User: What surface does this 67-residue minibinder cover on its target, a secretion system C-terminal sorting domain-containing protein from Bacteroidota?

Target: MDKHLTVYPISTGDQLNVFATEELSCIRVMDMGGNVLTTTDNLHGKHDTMDIGSLPSATYIVEVTFQDKRTCRSVFVKM

Starting binder: MSRRLRRVKRRVLREAKKMGVKDTGPLDEMFEEIAEDPEVAEAFAETIEKASPRRVRAYIKSVLANN

Computed backbone of the complex, before any changes:
């Protein structure tokens, strides 16, 4: 019945790979203070890649919005 | 699960053991979810294969912190 909504962010260099269990619509990257730093809209599929080259090394939050409007958040480290 | 993804899972679990992780359940669950979509599984496996051991360990910490 219910699909587990989750997202798996993987930071590799200047790229953030986002893998999800459902179809993506939007990805937002935020700092730990809650400031939205970058947003990518109009997505499809369960995998996408974002350019995070402008972000300093730190811990960030990624929030994805799925096609059905539900959201999921995860923490990742840019090294 | 594909042979490629099984190999990646084995590598990730090995790294987790080296880090002293006792409960790999969250990692096992992640791989089960990733394996459900073959296209996602292939992209994930390729991403991990290209990652250094240091990156893999950082990723393991992230997965465990989110659970």
């Amino acid at each position: 019945m219910d699909k587990h909504l989750t997202v798996y962010p993987i930071s590799t260099g200047d790229q953030l790979n986002v893998f999800a269990t459902e179809e993506l619509s939007c990805i937002r990257v935020m700092d730990m203070g809650g400031n939205v730093l970058t947003t990518t809209d109009n997505l499809h599929g369960k995998h996408d890649t974002m350019d995070i080259g402008s972000l300093p090394s730190a811990t960030y939050i990624v929030e994805v919005t799925f096609q059905d409007k539900r959201t999921c958040r995860s923490v990742f480290v840019k090294m | 699960m594909s042979r490629r993804l099984r190999r990646v899972k084995r590598r990730v679990l090995r790294e987790a053991k080296k880090m002293g992780v006792k409960d790999t359940g969250p990692l096992d669950e992640m791989f089960e979810e990733i394996a459900e979509d073959p296209e996602v599984a292939e992209a994930f496996a390729e991403t991990i294969e290209k990652a250094s051991p240091r990156r893999v360990r950082a990723y393991i910490k992230s997965v465990l912190a989110n659970n």

Reply: Its helices lie across strands bearing the target's Tyr8, Ile10 and Phe19, and reach loop residues Lys46 and Met79. All structures and outcomes here come from a prediction model, not measurement, and real binding may differ. Each mutant is compared with its parent, the best design so far.

User: Any binding benefit from I34R/R55D/S62F?

Reply: Binder Ile34 grazes target Tyr8 and Phe19, Arg55 grazes target Ser11 and Met79, and Ser62 hydrogen-bonds to the target's Val75 backbone. The set is a large predicted liability. The binder cannot be placed reliably, so contacts cannot show which edit is responsible.

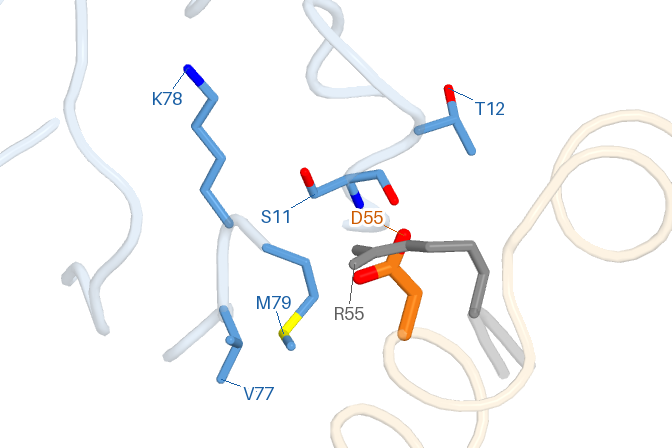
R55D near target Ser11 and Met79, with the old side chain gray, the new one orange and target residues blue. Here and below, any dashes link polar atoms that lie close in one sampled model; the discussion ignores those that don't recur across predictions.

User: Does A51L/R55K/S62T tend to improve or spoil binding?

Reply: Binder Ala51, in a loop, has no stable contact, while Arg55 and Ser62 sit on helix 4 with the contacts just described. The edits are predicted to improve binding, and this becomes the parent. Leu51 reaches target Ile10, Lys55 skims target Gly13 and Met79, and Thr62 only brushes target Val75 and Phe76. Added hydrophobic cover is a plausible cause, though no edit is isolated.

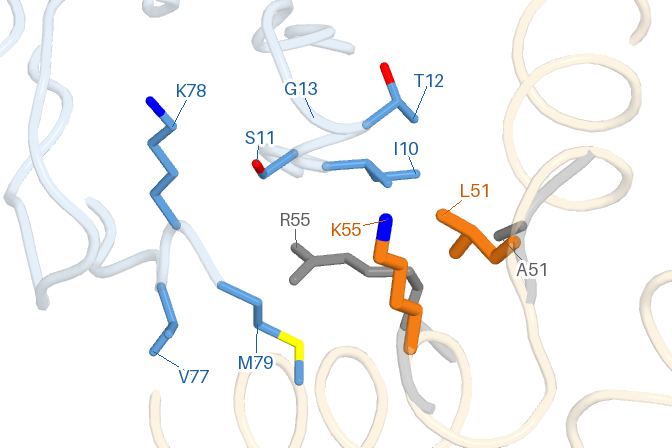
R55K and A51L near target Ile10, Gly13 and Met79.

User: Comment on whether M30D/I48F favours or disfavours binding.

Reply: Binder Met30 on helix 2 rests on target Tyr8, and Ile48 on helix 3 meets target Ile10. The pair strongly disfavours predicted binding, leaving no dependable arrangement. A carboxylate against an aromatic ring, or extra bulk at position 48, could be responsible.

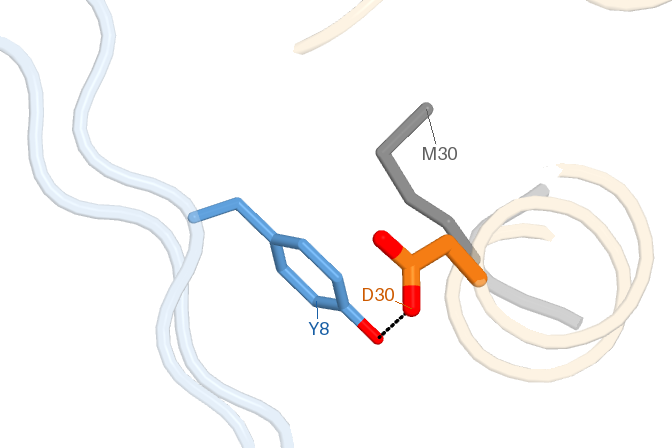
M30D beside target Tyr8.

User: Would A43Q/L51F/A58R be considered affinity-maturing?

Reply: Binder Ala43 contacts target Phe19 and His47, Leu51 covers target Ile10, and Ala58 meets target Met79. No, predicted affinity erodes. All keep their partners and Phe51 adds target Thr12, but binder Thr47 loses target Asn17 and Phe19, and binder Arg54 loses target Met79. The larger side chains may prop their neighbours away.

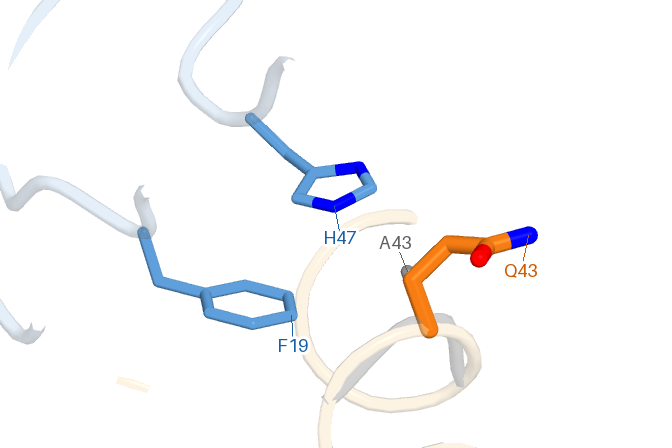
A43Q beside target Phe19 and His47.

User: Does E29R/T47V enhance binding?

Reply: Binder Glu29 brushes target His4, while Thr47 on helix 3 lies against target Ile10, Asn17 and Phe19. No, predicted binding is about the same, so the parent stays. Val47 keeps those partners, Arg29 grazes target Tyr8, and binder Leu51 slips off target Ile10. The edits may be neutral or may offset each other.

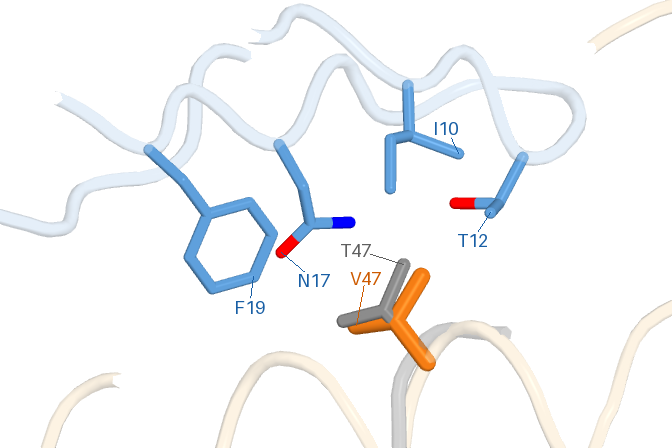
T47V among target Ile10, Asn17 and Phe19.

User: Is T47V/Y59L worth synthesizing for tighter binding?

Reply: Binder Thr47 shares target Ile10 with Tyr59 of helix 4. Yes, likely worth it: predicted binding improves, and this becomes the parent. Both positions keep their partners, though binder Ile48 eases off target Ile10, so contacts alone don't explain the gain. Aliphatic side chains may suit this greasy patch by sparing it hydroxyl groups, but neither edit can take sole credit.

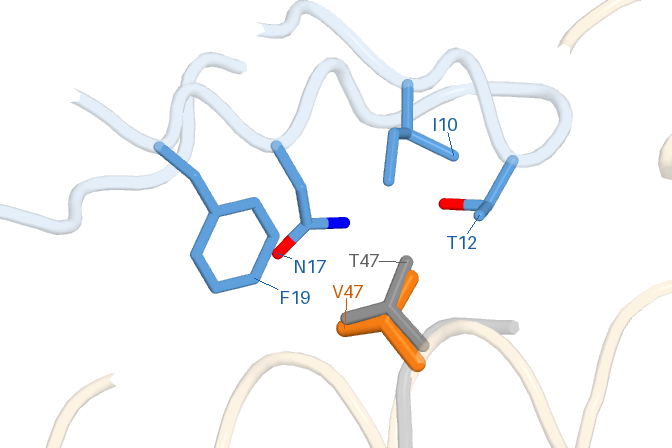
T47V with target Ile10, Thr12, Asn17 and Phe19.

User: Any binding benefit from E33F/D37Q/A43M?

Reply: Binder Glu33 hydrogen-bonds to target His4 and Tyr8 and touches target Thr21. Loop residue Asp37 forms a salt bridge with target Lys46, and Ala43 meets target Phe19 and His47. No benefit is predicted; the set is a large liability. Met43 keeps its partners, but Phe33 packs without hydrogen bonds and Gln37 loses the bridge. Shedding these polar links together may be the cost.

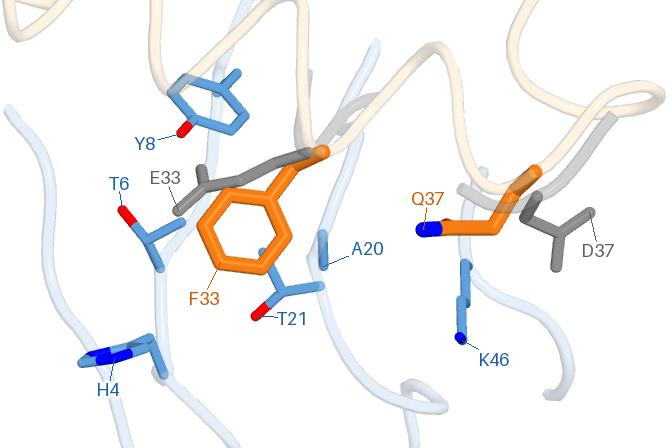
E33F and D37Q near target His4, Tyr8, Thr21 and Lys46.

User: Does I48V/L51F tend to improve or spoil binding?

Reply: Binder Ile48 now only grazes target Ile10, which Leu51 covers. The pair is expected to spoil binding badly. Val48 makes no lasting contact, Phe51 spans target Ile10 and Thr12, and binder Val47 loses target Ile10. The rigid ring may crowd valine out.

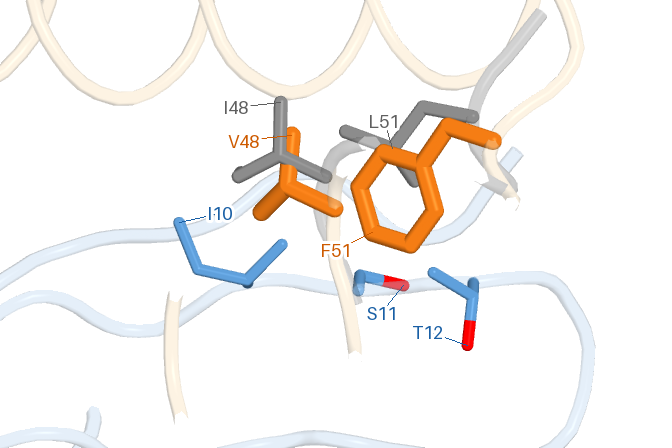
L51F and I48V near target Ile10, Ser11 and Thr12.

User: Comment on whether D37W/I48L favours or disfavours binding.

Reply: Binder Asp37 pairs with target Lys46, and Ile48 skims target Ile10. This mutant heavily disfavours modelled binding. Trp37 leans on the lysine without pairing charges, Leu48 settles against target Ile10, and binder Val40 shifts from target Lys46 to Phe19. A bulky indole may fit the loop poorly, although the leucine could also contribute.

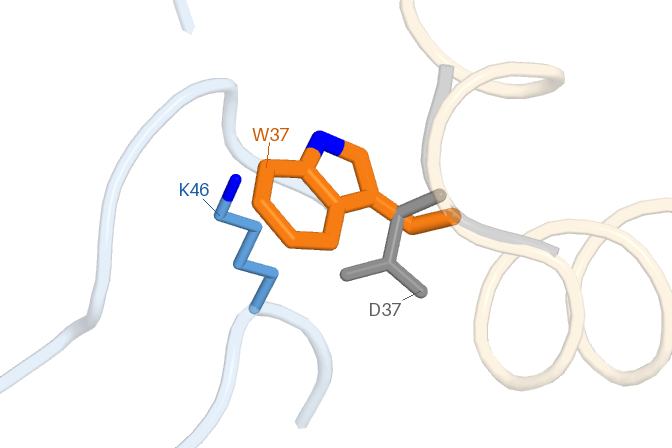
D37W beside target Lys46.

User: Would D37S/A43E/L59A count as affinity-maturing?

Reply: Binder Asp37 bridges to target Lys46, Ala43 meets target Phe19 and His47, and Leu59 touches target Ile10. No, computed affinity erodes. Ser37 loses contact, while Glu43 hydrogen-bonds to target His47 but leaves target Phe19. Ala59 still touches target Ile10, but binder Val47 and Leu51 come off it. One hydrogen bond probably cannot repay those losses.

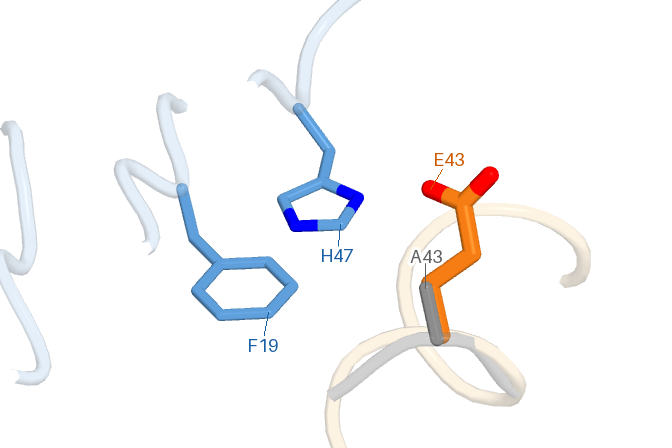
A43E beside target Phe19 and His47.

User: Does E29D/V40A/L51F enhance binding?

Reply: Binder Glu29 grazes target His4, Val40 rests on target Lys46, and Leu51 covers target Ile10. No, predicted binding falls sharply. Asp29 and Ala40 make only glancing contacts, and binder Asp37 loses its salt bridge. Phe51 again spans target Ile10 and Thr12, while binder Val47 loses target Ile10 and Asn17. Too little bulk at 40 and too much at 51 may unseat helix 3.

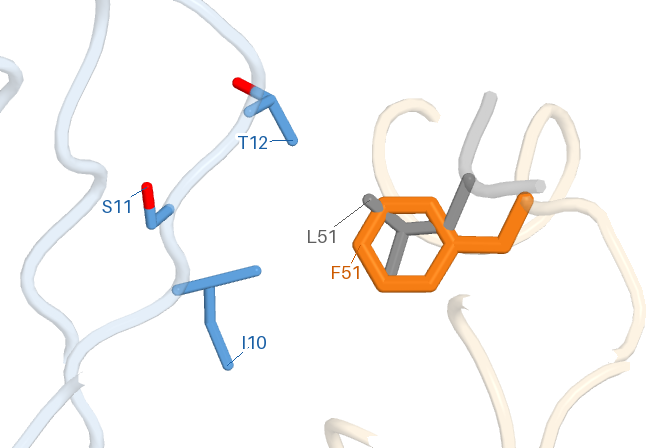
L51F near target Ile10, Ser11 and Thr12.

User: Is F44L/I48R/R54E worth making if I want tighter binding?

Reply: Binder Phe44 spans target Ile10 and Phe19, Ile48 skims target Ile10, and Arg54 lies on target Met79. No, it is predicted to bind far worse, with no trustworthy complex to inspect. Placing arginine's charge beside the hydrophobic patch is one possible cause.

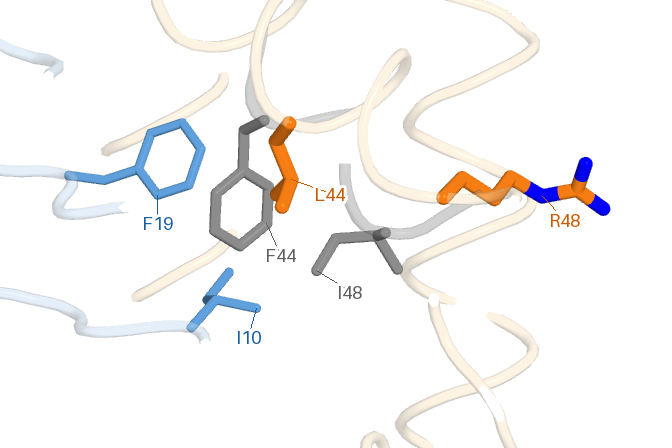
F44L and I48R near target Ile10 and Phe19.

User: Any binding benefit from A43I/K55E?

Reply: Binder Ala43 contacts target Phe19 and His47, and Lys55 now rests on target Thr12. Yes, there is a predicted benefit, making this the parent. Ile43 keeps both partners, while Glu55 hydrogen-bonds to target Thr12 and packs against it and target Met79. Binder Ile34 and Val40 gain target Phe19, and binder Leu51 gains target Thr12. Fuller burial of the aromatic ring and an acceptor for the threonine hydroxyl may both help.

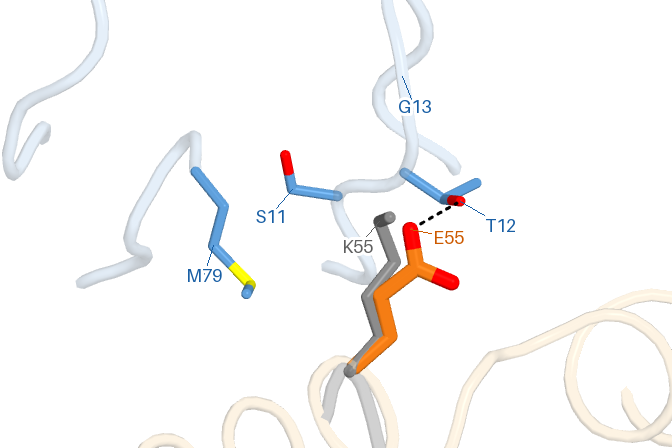
K55E near target Thr12 and Met79.

User: Does V40M/V47K tend to improve or spoil binding?

Reply: Binder Val40 touches target Phe19 and Lys46, and Val47 touches target Ile10, Asn17 and Phe19. The pair is predicted to spoil it. Met40 keeps its partners, but binder Asp37 loses its bridge. Lys47 leaves target Ile10, although binder Ile48 gains it. A charged side chain probably covers this nonpolar spot less well than valine.

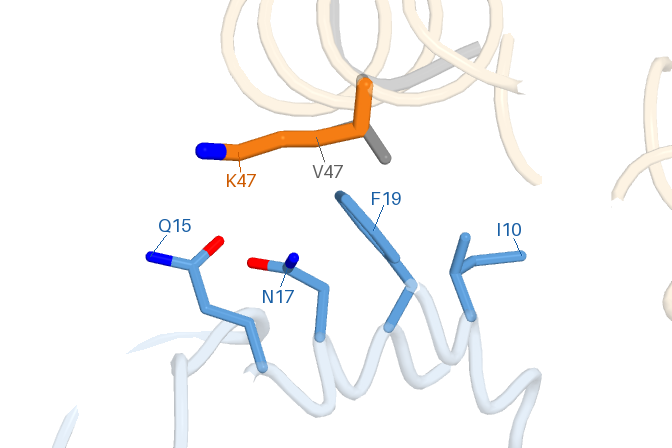
V47K among target Ile10, Asn17 and Phe19.

User: Comment on whether D37E/E55S favours or disfavours binding.

Reply: Binder Asp37 pairs with target Lys46, while Glu55 bonds to target Thr12 and touches target Met79. The edits disfavour predicted binding. Glu37 preserves the salt bridge, but Ser55 merely brushes the methionine, and binder Val40, Val47 and Leu51 lose some packing. Serine seems too short to reach the threonine, and the longer acid at 37 may also shift the fit.

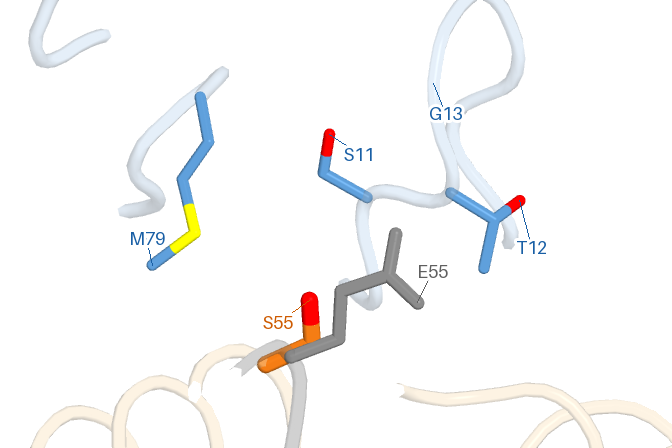
E55S near target Thr12 and Met79.

User: Would V47E/L51P be considered affinity-maturing?

Reply: Binder Val47 covers target Ile10, Asn17 and Phe19, and Leu51 covers target Ile10 and Thr12. No, modelled affinity erodes severely. Glu47 hydrogen-bonds to target Asn17 but abandons target Ile10, Pro51 scarcely reaches the target, and binder Glu55 loses its hydrogen bond. Uncovering the isoleucine probably hurts, and proline may reshape the loop.

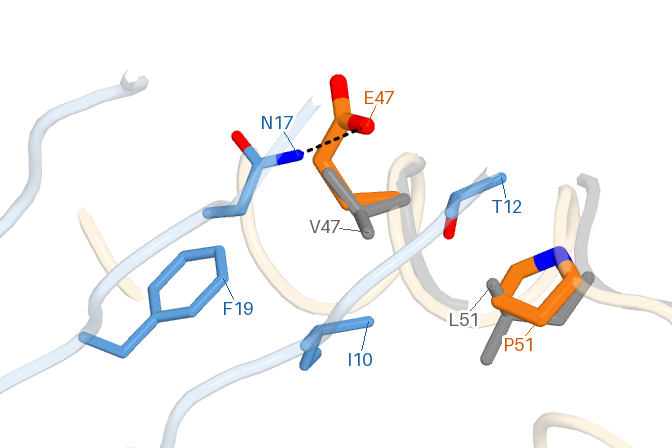
V47E and L51P near target Ile10, Thr12, Asn17 and Phe19.

User: Does I48F/L51F enhance binding?

Reply: Binder Ile48 grazes target Ile10, and Leu51 lies across target Ile10 and Thr12. No, it greatly reduces predicted binding. Phe48 finds no stable target partner. Phe51 keeps leucine's contacts, but binder Val47 loses target Ile10 and binder Glu55 loses its bond to target Thr12, again suggesting aromatic crowding.

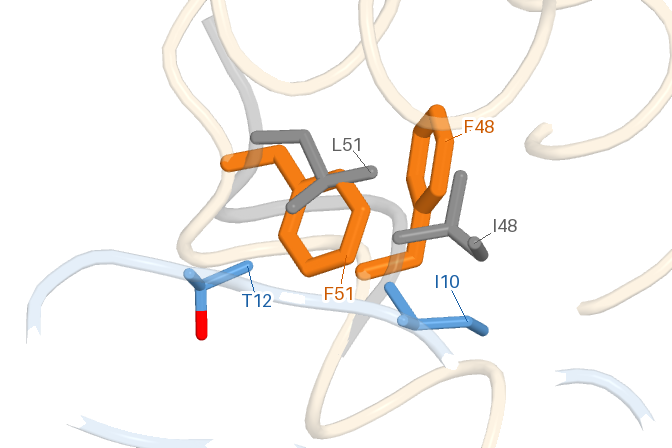
L51F and I48F near target Ile10 and Thr12.

User: Is F44L/N66Q worth synthesizing for tighter binding?

Reply: Binder Phe44 spans target Ile10 and Phe19, while Asn66 on helix 4 hydrogen-bonds to target Ser74 and the Val75 backbone. Probably not; predicted binding looks unchanged, and the parent stays. Leu44 keeps only target Phe19, and Gln66 bonds to target Thr6, Ser74 and the Val7 backbone. Binder Ile34 gains target Tyr8, while binder Asp37 loses its bridge. Gains and losses may balance.

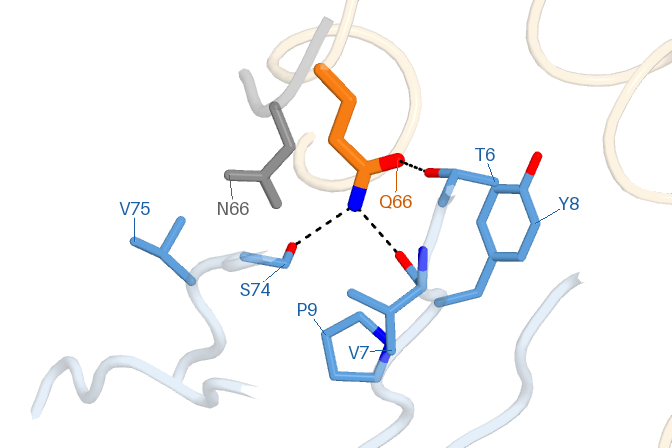
N66Q near target Thr6, Val7, Ser74 and Val75.

User: Any binding benefit from E33L/N66L?

Reply: Binder Glu33 bonds to target Tyr8 and touches target Thr21, and Asn66 bonds to target Ser74 and Val75. No benefit and no harm are predicted, so the parent stays. The hydrogen bonds go, but Leu33 still meets target Thr21 and Leu66 target Ser74. Those bonds may be worth little more than bonds to water.

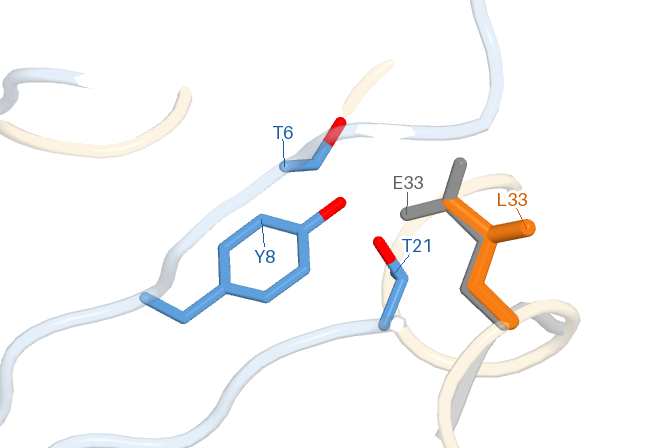
E33L near target Thr6, Tyr8 and Thr21.

User: Which design comes out best?

Reply: The one carrying A43I/T47V/A51L/R55E/Y59L/S62T relative to the start, which it far surpasses in predicted binding.

Its sequence: MSRRLRRVKRRVLREAKKMGVKDTGPLDEMFEEIAEDPEVAEIFAEVIEKLSPREVRALIKTVLANN

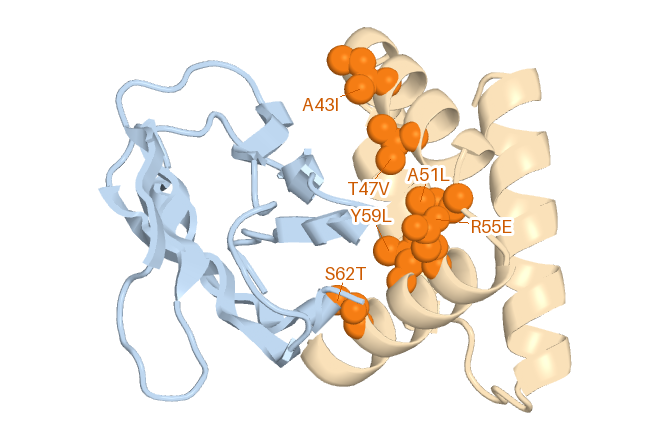
The final complex, with the target pale blue, the binder pale orange and side chains that differ from the start as orange spheres.

User: What does this target want from a binder?

Reply: The predictions favour aliphatic cover over target Ile10 and Phe19: binder Ile43, Val47, Leu51 and Leu59, supported by Ile34, Val40 and Phe44. Around that patch, they favour Met30 against target Tyr8, Glu55 reaching target Thr12, and Asp37 opposite target Lys46, although that salt bridge is not indispensable. Positions 33 and 66 look more permissive, and leucine can be tolerated at 44.

They disfavour phenylalanine or proline at 51, charge at 47, and replacing binder Asp37, Val40 or Ile48. Every mutant that pulls position 47 off target Ile10 fares worse, even when it gains a hydrogen bond. Because the edits come in groups, these preferences for individual positions remain inferences.